# Side-chain swaps in an antibody Fv against rubredoxin

A histidine on one strand of rubredoxin, directly after a loop cysteine, lies at the centre of the site considered here. Around it, this small iron-binding protein presents a mixture of hydrophobic side chains, charged groups and exposed backbone. All structures and binding effects that follow are computed, and none has been measured.

Target sequence: MLFPVLKEEMVELVQKNASSRWVCLECHYIYDPAKGDKTQEIPPGISFESLPDTWRCPECKILKVKKGVFRRLEE

Starting Fv: VH: EVQLVESGAEVKKPGSSVKVSCKASGYTFDFYAMHWVRQAPGQGLEWMGGILTIAGTPYYAQKFQGRVTITADESTSTAYMELSSLRSEDTAVYYCARKGNDEGGVLDVWGQGTTVTVSS VL: QSALTQPASVSGSLGQSVTISCTGTSSNMGEHNYISWYQQHPGKAPNLMIYETTRASGVSNRFSGSKSGNTASLTISGLQAEDEADYYCSSSSRGKYFVFGGGTKLTVL

In silico complex, binder last:
């Protein structure tokens, strides 16, 4: 079990990563958890990692799970 | 403030080349693709191509394939369009335009345009 | 010619409504294409007004977009003198490839 301080830092890191935006390297679409994706019924607040495996880039339609297609933005 | 500022007007002879620059400011250059659209005098808008700035990968309208080269330099936040083998029909205003990264492929910010005149 | 067909000109009186059509085919007006509208005043760069049915930031609610079959429509209500401009529809494919309509000159009477 980690120290209480380290545990809180891990929770904050997970929350920060869950709000991270992701860019489609095929078309520059940016998935923003704050906005979600209405075209595929993804409400605001859903992290990229939590998107279903069937989710596609709404602009170019490339599958989320295709290797090397989406990159997390460092913010 | 998001801005695209293009290079100055050019006068060219047939058979030569022109290279127009587009300097971006006010946003993260690699987050947005850059496109080029031209407009001949009294005519409509004509899409020429674009570049995925993050990967440096260009793509072109079929009409311009082989004559246009689109590049980007992230270190200076500048995109370039070079059109070769110029003809009088290439006389036009050349715009750079940023593609939005929200849903929908749209050109949300435009440069002021660069007038290129091709005359013999 | 243009892959998207627009009327060359339309006119309307101050305060009235006008609709500008943009007709394509199933290959450029289908489910995988995004339709957008641009306004261009003389001597100026184009300006994004509508993408699909959504207004760009700062665009008056007098502007609206719709699509039925292979025809997209831009409707401008409450016409004002400043609306006099050229209007272009555009279709994008796969977030990368664009085509423009031939443009429509709107005259406000």
């Amino acid at each position: 079990m980690l120290f209480p301080v380290l545990k809180e830092e891990m929770v904050e890191l997970v929350q920060k990563n869950a709000s991270s935006r992701w860019v489609c390297l095929e078309c520059h679409y940016i998935y923003d958890p704050a906005k979600g994706d209405k075209t595929q019924e993804i409400p605001p607040g859903i992290s990229f990692e939590s998107l279903p495996d069937t989710w596609r880039c709404p602009e170019c339609k490339i599958l989320k799970v295709k290797k090397g297609v989406f990159r997390r933005l460092e913010e | 403030e998001v801005q695209l500022v293009e290079s100055g007007a050019e006068v060219k002879k047939p058979g030569s080349s022109v290279k127009v620059s587009c300097k971006a400011s006010g946003y993260t250059f690699d987050f947005y693709a850059m496109h080029w659209v031209r407009q001949a005098p009294g005519q409509g808008l004509e899409w020429m191509g674009g570049i995925l700035t993050i990967a440096g990968t260009p793509y072109y309208a079929q009409k311009f394939q082989g004559r246009v080269t689109i590049t980007a330099d992230e270190s200076t936040s500048t995109a370039y369009m070079e059109l070769s083998s110029l003809r009088s029909e290439d006389t036009a205003v050349y715009y750079c335009a940023r593609k939005g990264n929200d849903e929908g492929g749209v050109l949300d910010v435009w440069g002021q345009g660069t007038t290129v005149t091709v005359s013999s | 010619q243009s892959a998207l067909t627009q009327p060359a000109s339309v006119s309307g009186s101050l305060g009235q409504s006008v609709t500008i059509s943009c007709t394509g085919t199933s290959s450029n007006m289908g489910e995988h294409n995004y339709i957008s509208w641009y306004q261009q005043h003389p001597g100026k760069a184009p300006n994004l007004m509508i993408y699909e049915t959504t207004r760009a930031s700062g665009v008056s609610n007098r502007f609206s977009g719709s699509k039925s079959g292979n025809t997209a429509s831009l409707t401008i209500s409450g016409l004002q003198a400043e609306d006099e401009a050229d209007y272009y529809c555009s279709s994008s494919s796969r977030g990368k490839y664009f085509v423009f309509g031939g443009g429509t000159k709107l005259t406000v009477l």

Binder residues carry the prefix H: or L: for the heavy or light chain, while target residues have none. Numbering is sequential along each chain and follows no antibody scheme. In the starting design, the first lead, CDR-H1 and CDR-H2 surround the histidine, H28. CDR-H3 forms salt bridges with K35 and E59, and CDR-L3 forms one with E26.

## H:L52R

Per the model, H:L52R probably impairs recognition of the target severely. The CDR-H2 leucine rests against E26, C27 and H28, whereas the arginine mutant cannot be placed reliably on rubredoxin. Despite the nearby glutamate, a long, charged side chain may be too much for this space.

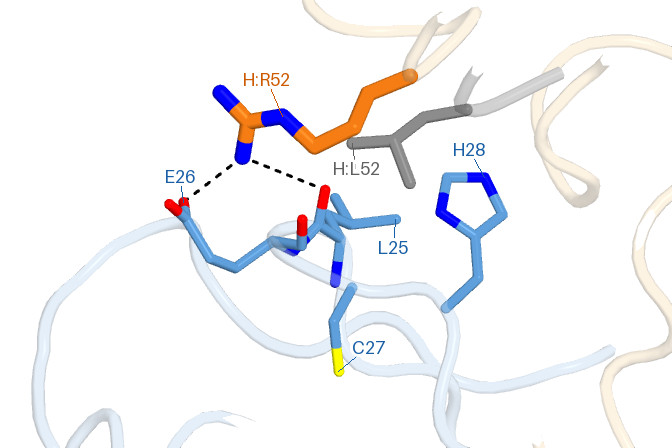
H:L52R beside L25, E26, C27 and H28, with the old side chain in gray, the new one in orange and target residues in blue. Dashes in these pictures mark polar contacts in a single prediction; only those that persist from model to model count as bonds in the text.

## H:G105P

The H:G105P mutant's predicted affinity rises far above that of the starting design. Glycine at this CDR-H3 position only grazes E59, but the proline ring settles against it. Proline also restricts backbone motion, so it may both fill a gap and steady the loop. This mutant becomes the current lead.

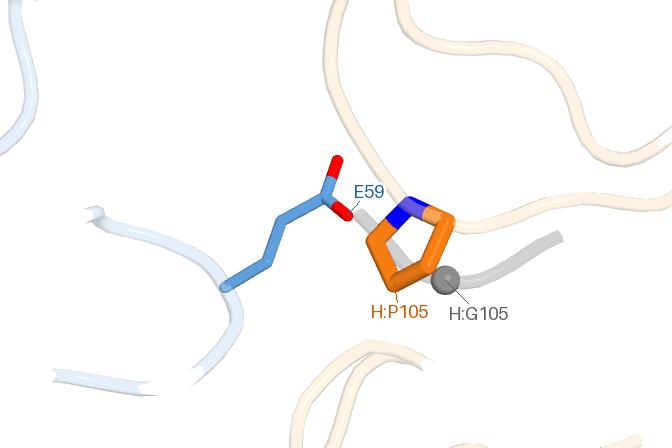
H:G105P beside target residue E59.

## H:A33Q

The binder with H:A33Q is a weaker predicted hit than the current lead. Glutamine retains the CDR-H1 alanine's contact with H28 and adds a hydrogen bond to the C27 backbone. However, H:F31, H:T53 and H:I54 all lose their backbone hydrogen bonds to H28. The larger side chain seems to gain one bond by disturbing its surroundings, and alanine stays.

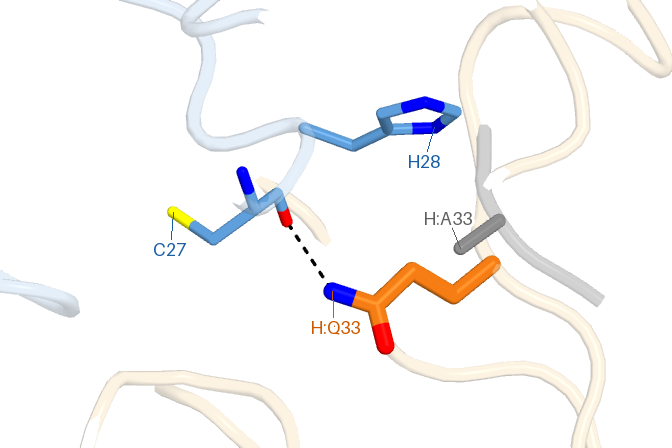
H:A33Q beside target residues C27 and H28.

## H:F31L, H:K99E and L:Y34A

Per the model, combining H:F31L, H:K99E and L:Y34A probably impairs recognition greatly, and no dependable complex emerges. In the current lead, H:F31 lies against I30, L73 and E75, while L:Y34 in CDR-L1 hydrogen-bonds to the P58 backbone. H:K99 in CDR-H3 bonds to the C27 backbone and pairs with E59. Reversing its charge plausibly repels E59, but that effect cannot be separated from the removal of two aromatic rings.

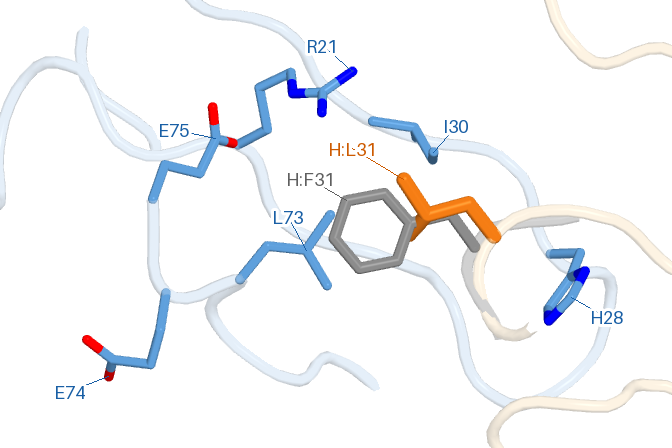
H:F31L among target residues R21, H28, I30, L73 and E75.

## H:A55P

The H:A55P mutant's computed affinity sinks below that of the current lead. The CDR-H2 alanine has no steady target contact, and proline only brushes L25. H:A33 gains a backbone hydrogen bond to H28, but H:T53 loses its own and H:I54 no longer rests against the histidine. In this setting, the rigid ring may shift the loop for little return, and the swap is set aside.

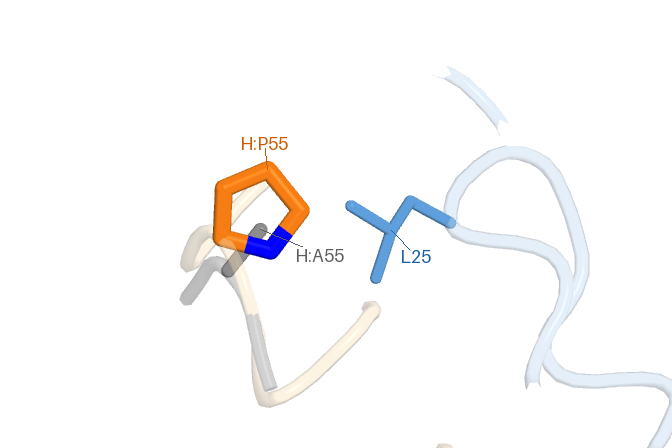
H:A55P beside target residue L25.

## H:F31T, H:Y32Q and H:P105T

The binder with H:F31T, H:Y32Q and H:P105T is a much weaker hit than the current lead in the model. H:T31 keeps the backbone bond to H28 and the contact with L73, but gives up I30 and E75. Position H:32 skims H28 with either side chain, and H:T105 exchanges proline's packing against E59 for a hydrogen bond. Lost packing in two loops could explain the decline, though no single swap can be blamed.

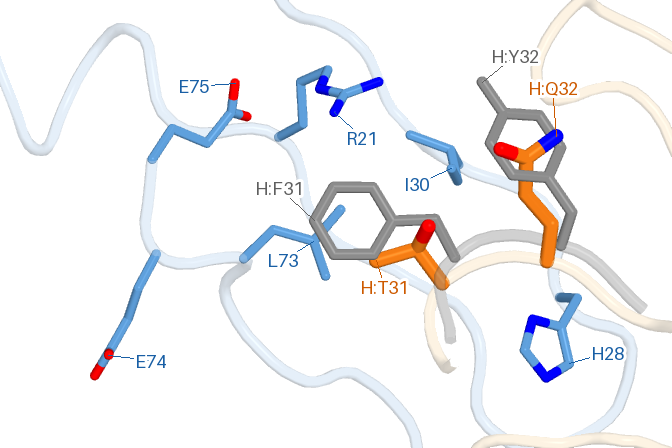
H:F31T and H:Y32Q near target residues H28, I30, L73 and E75.

## H:P105A

Per the model, H:P105A probably impairs recognition of the target. The ring's contact with E59 gives way to hydrogen bonds from the backbones of H:A105 and H:G104 to that glutamate. Alanine has the amide hydrogen that proline lacks, yet the new bonds apparently do not repay the loss of proline's shape and rigidity.

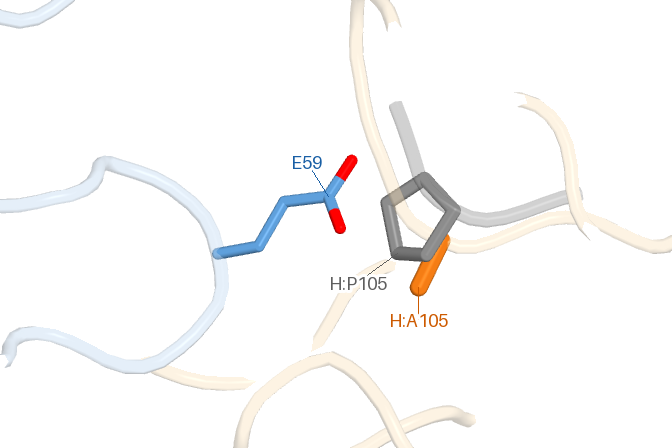
H:P105A beside target residue E59.

## H:D30L, H:F31D and H:L52N

With H:D30L, H:F31D and H:L52N, predicted affinity rises above that of the current lead. In CDR-H1, position H:30 goes from a glancing contact with H28 to a backbone hydrogen bond. H:D31 trades phenylalanine's packing and its backbone bond to H28 for a salt bridge with R21. In CDR-H2, H:N52 keeps only H28 of leucine's packing partners, but its amide bonds to the backbone of C24 and L25.

Nearby, H:T53 now bonds to H28 through its side chain instead of its backbone, and H:I54 reaches V23 while losing its bond to H28. L:K96 loses a bond to the E26 backbone. Charge pairing and backbone recognition seem to suit this surface, although the individual contributions are unresolved. All three swaps join H:P105 in the current lead.

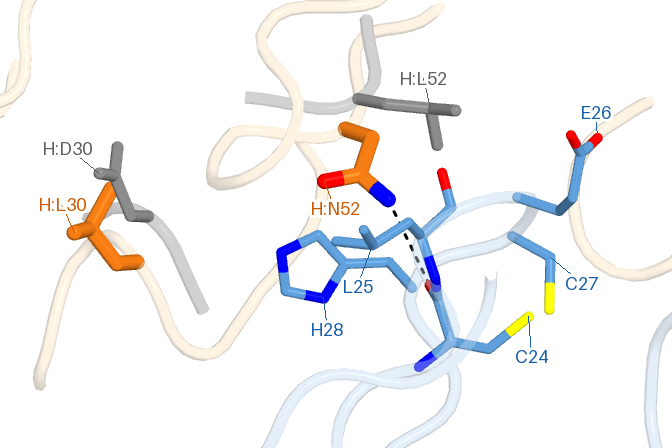
H:L52N and H:D30L along the target segment from C24 to H28.

## H:P105H

The binder with H:P105H is predicted to be a far weaker hit than the current lead. Histidine lies against E59 just as proline does, so the contacts do not explain the loss. One possibility is that the loop depends on proline's backbone constraint.

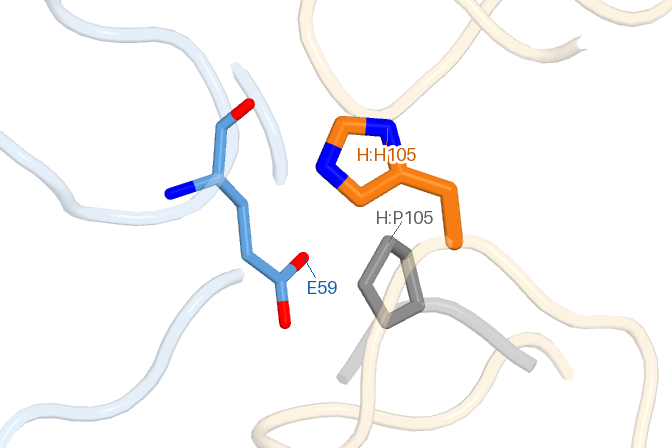
H:P105H beside target residue E59.

## L:R94Y

Per the model, L:R94Y probably leaves recognition of the target intact. Tyrosine preserves the CDR-L3 arginine's contact with C60 and extends to K61, while neighbouring L:G95 loses its backbone bond to E59. The gain and loss may cancel, and the positive charge appears dispensable. The current lead retains arginine.

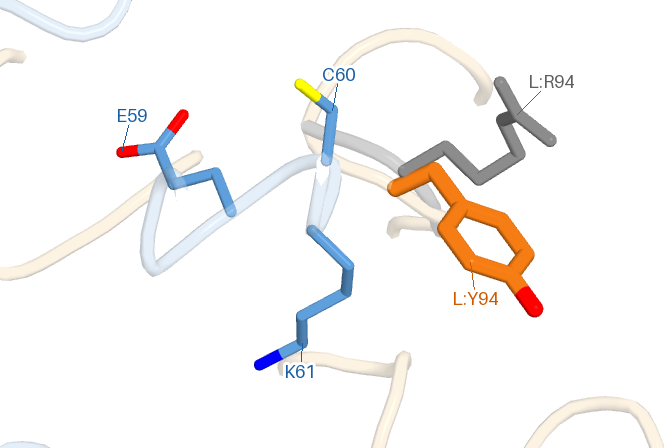
L:R94Y beside target residues E59, C60 and K61.

## H:A55L

The H:A55L mutant's expected affinity stays about level with that of the current lead. Alanine now rests against L25, and the larger leucine finds no further partner. H:N101 gains a bond between its backbone and that of I30, while H:N52 loses its bond to C24. Extra hydrophobic bulk seems to add little, and the swap is not carried forward.

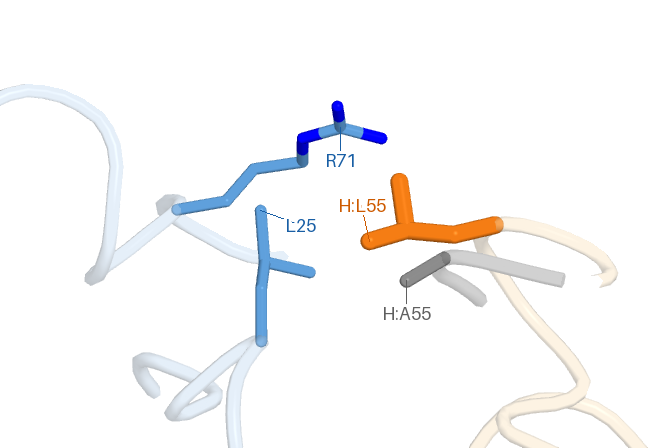
H:A55L near target residues L25 and R71.

## H:P105N

The binder with H:P105N is a much weaker computed hit than the current lead. Asparagine still lies against E59, but H:N101, in the same loop, loses its packing with I30. This again suggests that proline helps to shape CDR-H3 beyond its own contact.

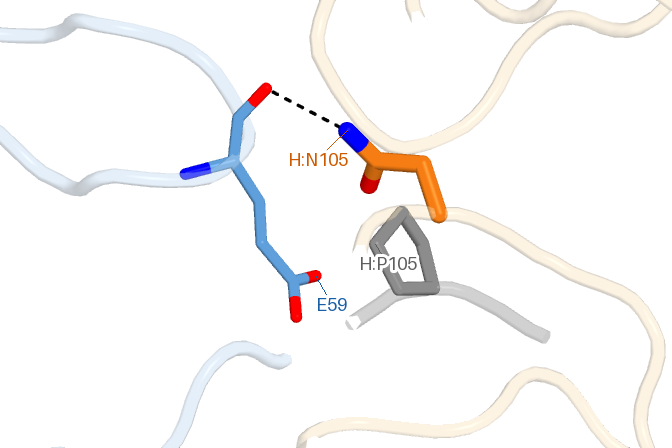
H:P105N beside target residue E59.

## H:D31M, H:Y32H and L:G95D

Per the model, H:D31M, H:Y32H and L:G95D together probably impair recognition severely, leaving no trustworthy binding geometry. Methionine cannot reproduce the salt bridge to R21, whereas H:Y32 has only a marginal contact with H28 to lose. L:G95 bonds backbone to backbone with E59, so aspartate there could bring like charges together. The combination leaves the cause open.

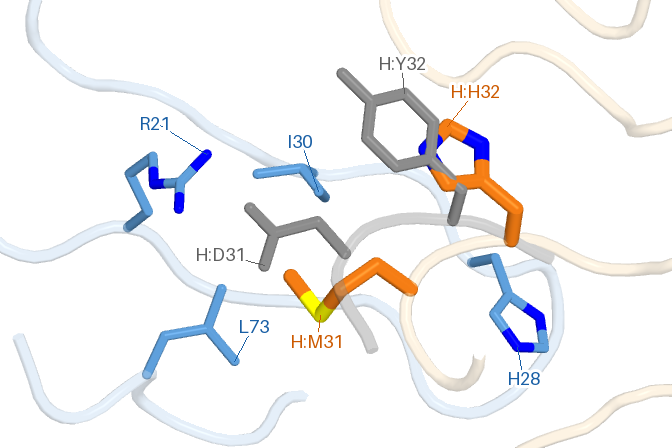
H:D31M and H:Y32H near target residues R21, H28, I30 and L73.

## H:D31N

The H:D31N mutant's modelled affinity sinks below that of the current lead. The R21 salt bridge gives way to faint contacts with R21, H28, I30 and L73. H:Y32 and H:N52 gain hydrogen bonds to H28, but H:N52 loses its packing there and its bond to C24, and L:G95 loses its bond to E59. Because asparagine is nearly the size of aspartate, the result points to the value of negative charge opposite R21.

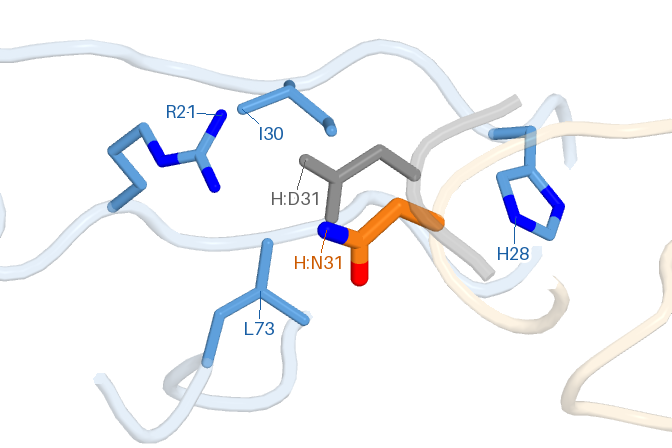
H:D31N among target residues R21, H28, I30 and L73.

## L:G95Y

The binder with L:G95Y is a far weaker predicted hit than the current lead, and its position on the target is uncertain. Glycine brings the CDR-L3 backbone close enough to bond with that of E59. An aromatic ring may obstruct this approach or alter the turn, a reading that also fits the earlier mutant containing L:G95D.

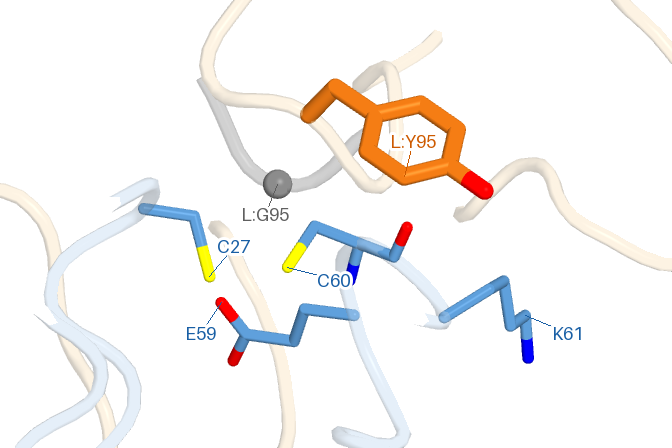
L:G95Y laid onto the earlier design's pose, near target residues C27, E59, C60 and K61.

## H:A55P alongside H:L30, H:D31 and H:N52

Per the model, H:A55P on the current lead probably enhances recognition of the target. Proline keeps alanine's contact with L25, and H:D31 gains a backbone bond to H28. H:N52 exchanges its bond to the C24 backbone for one to that of E26 and settles against C27, while H:I54 loses its packing with H28.

The same swap is unfavourable before the changes at H:30, H:31 and H:52. With position H:55 already against L25, proline may now stabilise a loop shape that fits the target. The swap is kept.

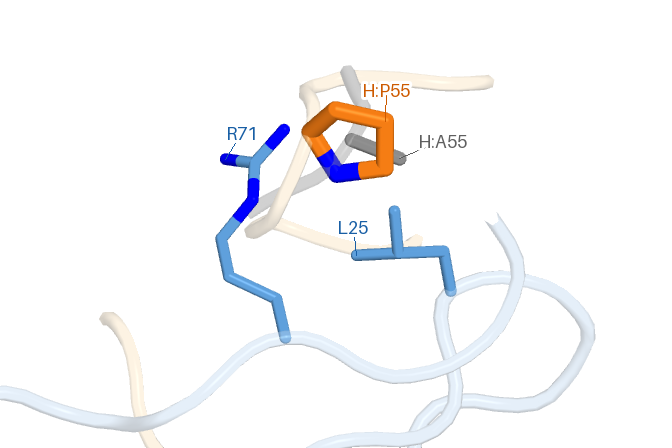
H:A55P near target residues L25 and R71.

## The resulting design and what the site favors

The best design carries H:D30L, H:F31D, H:L52N, H:A55P and H:G105P. Its predicted binding is far better than that of the starting Fv, and its interface is modelled with confidence.

Final Fv: VH: EVQLVESGAEVKKPGSSVKVSCKASGYTFLDYAMHWVRQAPGQGLEWMGGINTIPGTPYYAQKFQGRVTITADESTSTAYMELSSLRSEDTAVYYCARKGNDEGPVLDVWGQGTTVTVSS VL: QSALTQPASVSGSLGQSVTISCTGTSSNMGEHNYISWYQQHPGKAPNLMIYETTRASGVSNRFSGSKSGNTASLTISGLQAEDEADYYCSSSSRGKYFVFGGGTKLTVL

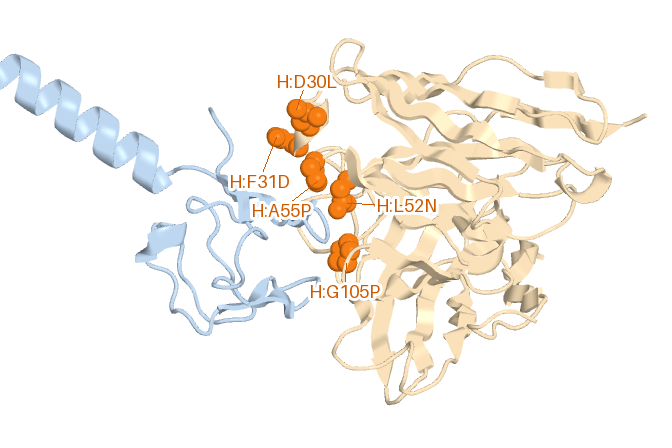
The final complex, with rubredoxin in pale blue, the binder in pale orange and side chains that differ from the start as orange spheres.

The predictions favor a binder that encloses H28 in hydrogen bonds, here from the backbones of H:L30, H:D31 and H:I54 and the side chain of H:T53, with a small alanine at H:33. Asparagine at H:52, favored as part of a combination, reaches the adjacent target backbone. Proline at H:55 helps only in the setting where that position already meets L25.

Around this centre, the favored design matches charges: H:D31 with R21, H:D102 with K35, H:K99 with E59 and L:K96 with E26. Only the first pairing is probed by a single swap. Beside E59, the predictions strongly prefer proline at H:105 and glycine at L:95, whereas L:94 accepts arginine or tyrosine.

They argue against glutamine at H:33, arginine at H:52, bulk at L:95, neutralising H:D31 and replacing H:P105. On this surface, an added hydrogen bond is not expected to help if it costs the fit of the surrounding loops.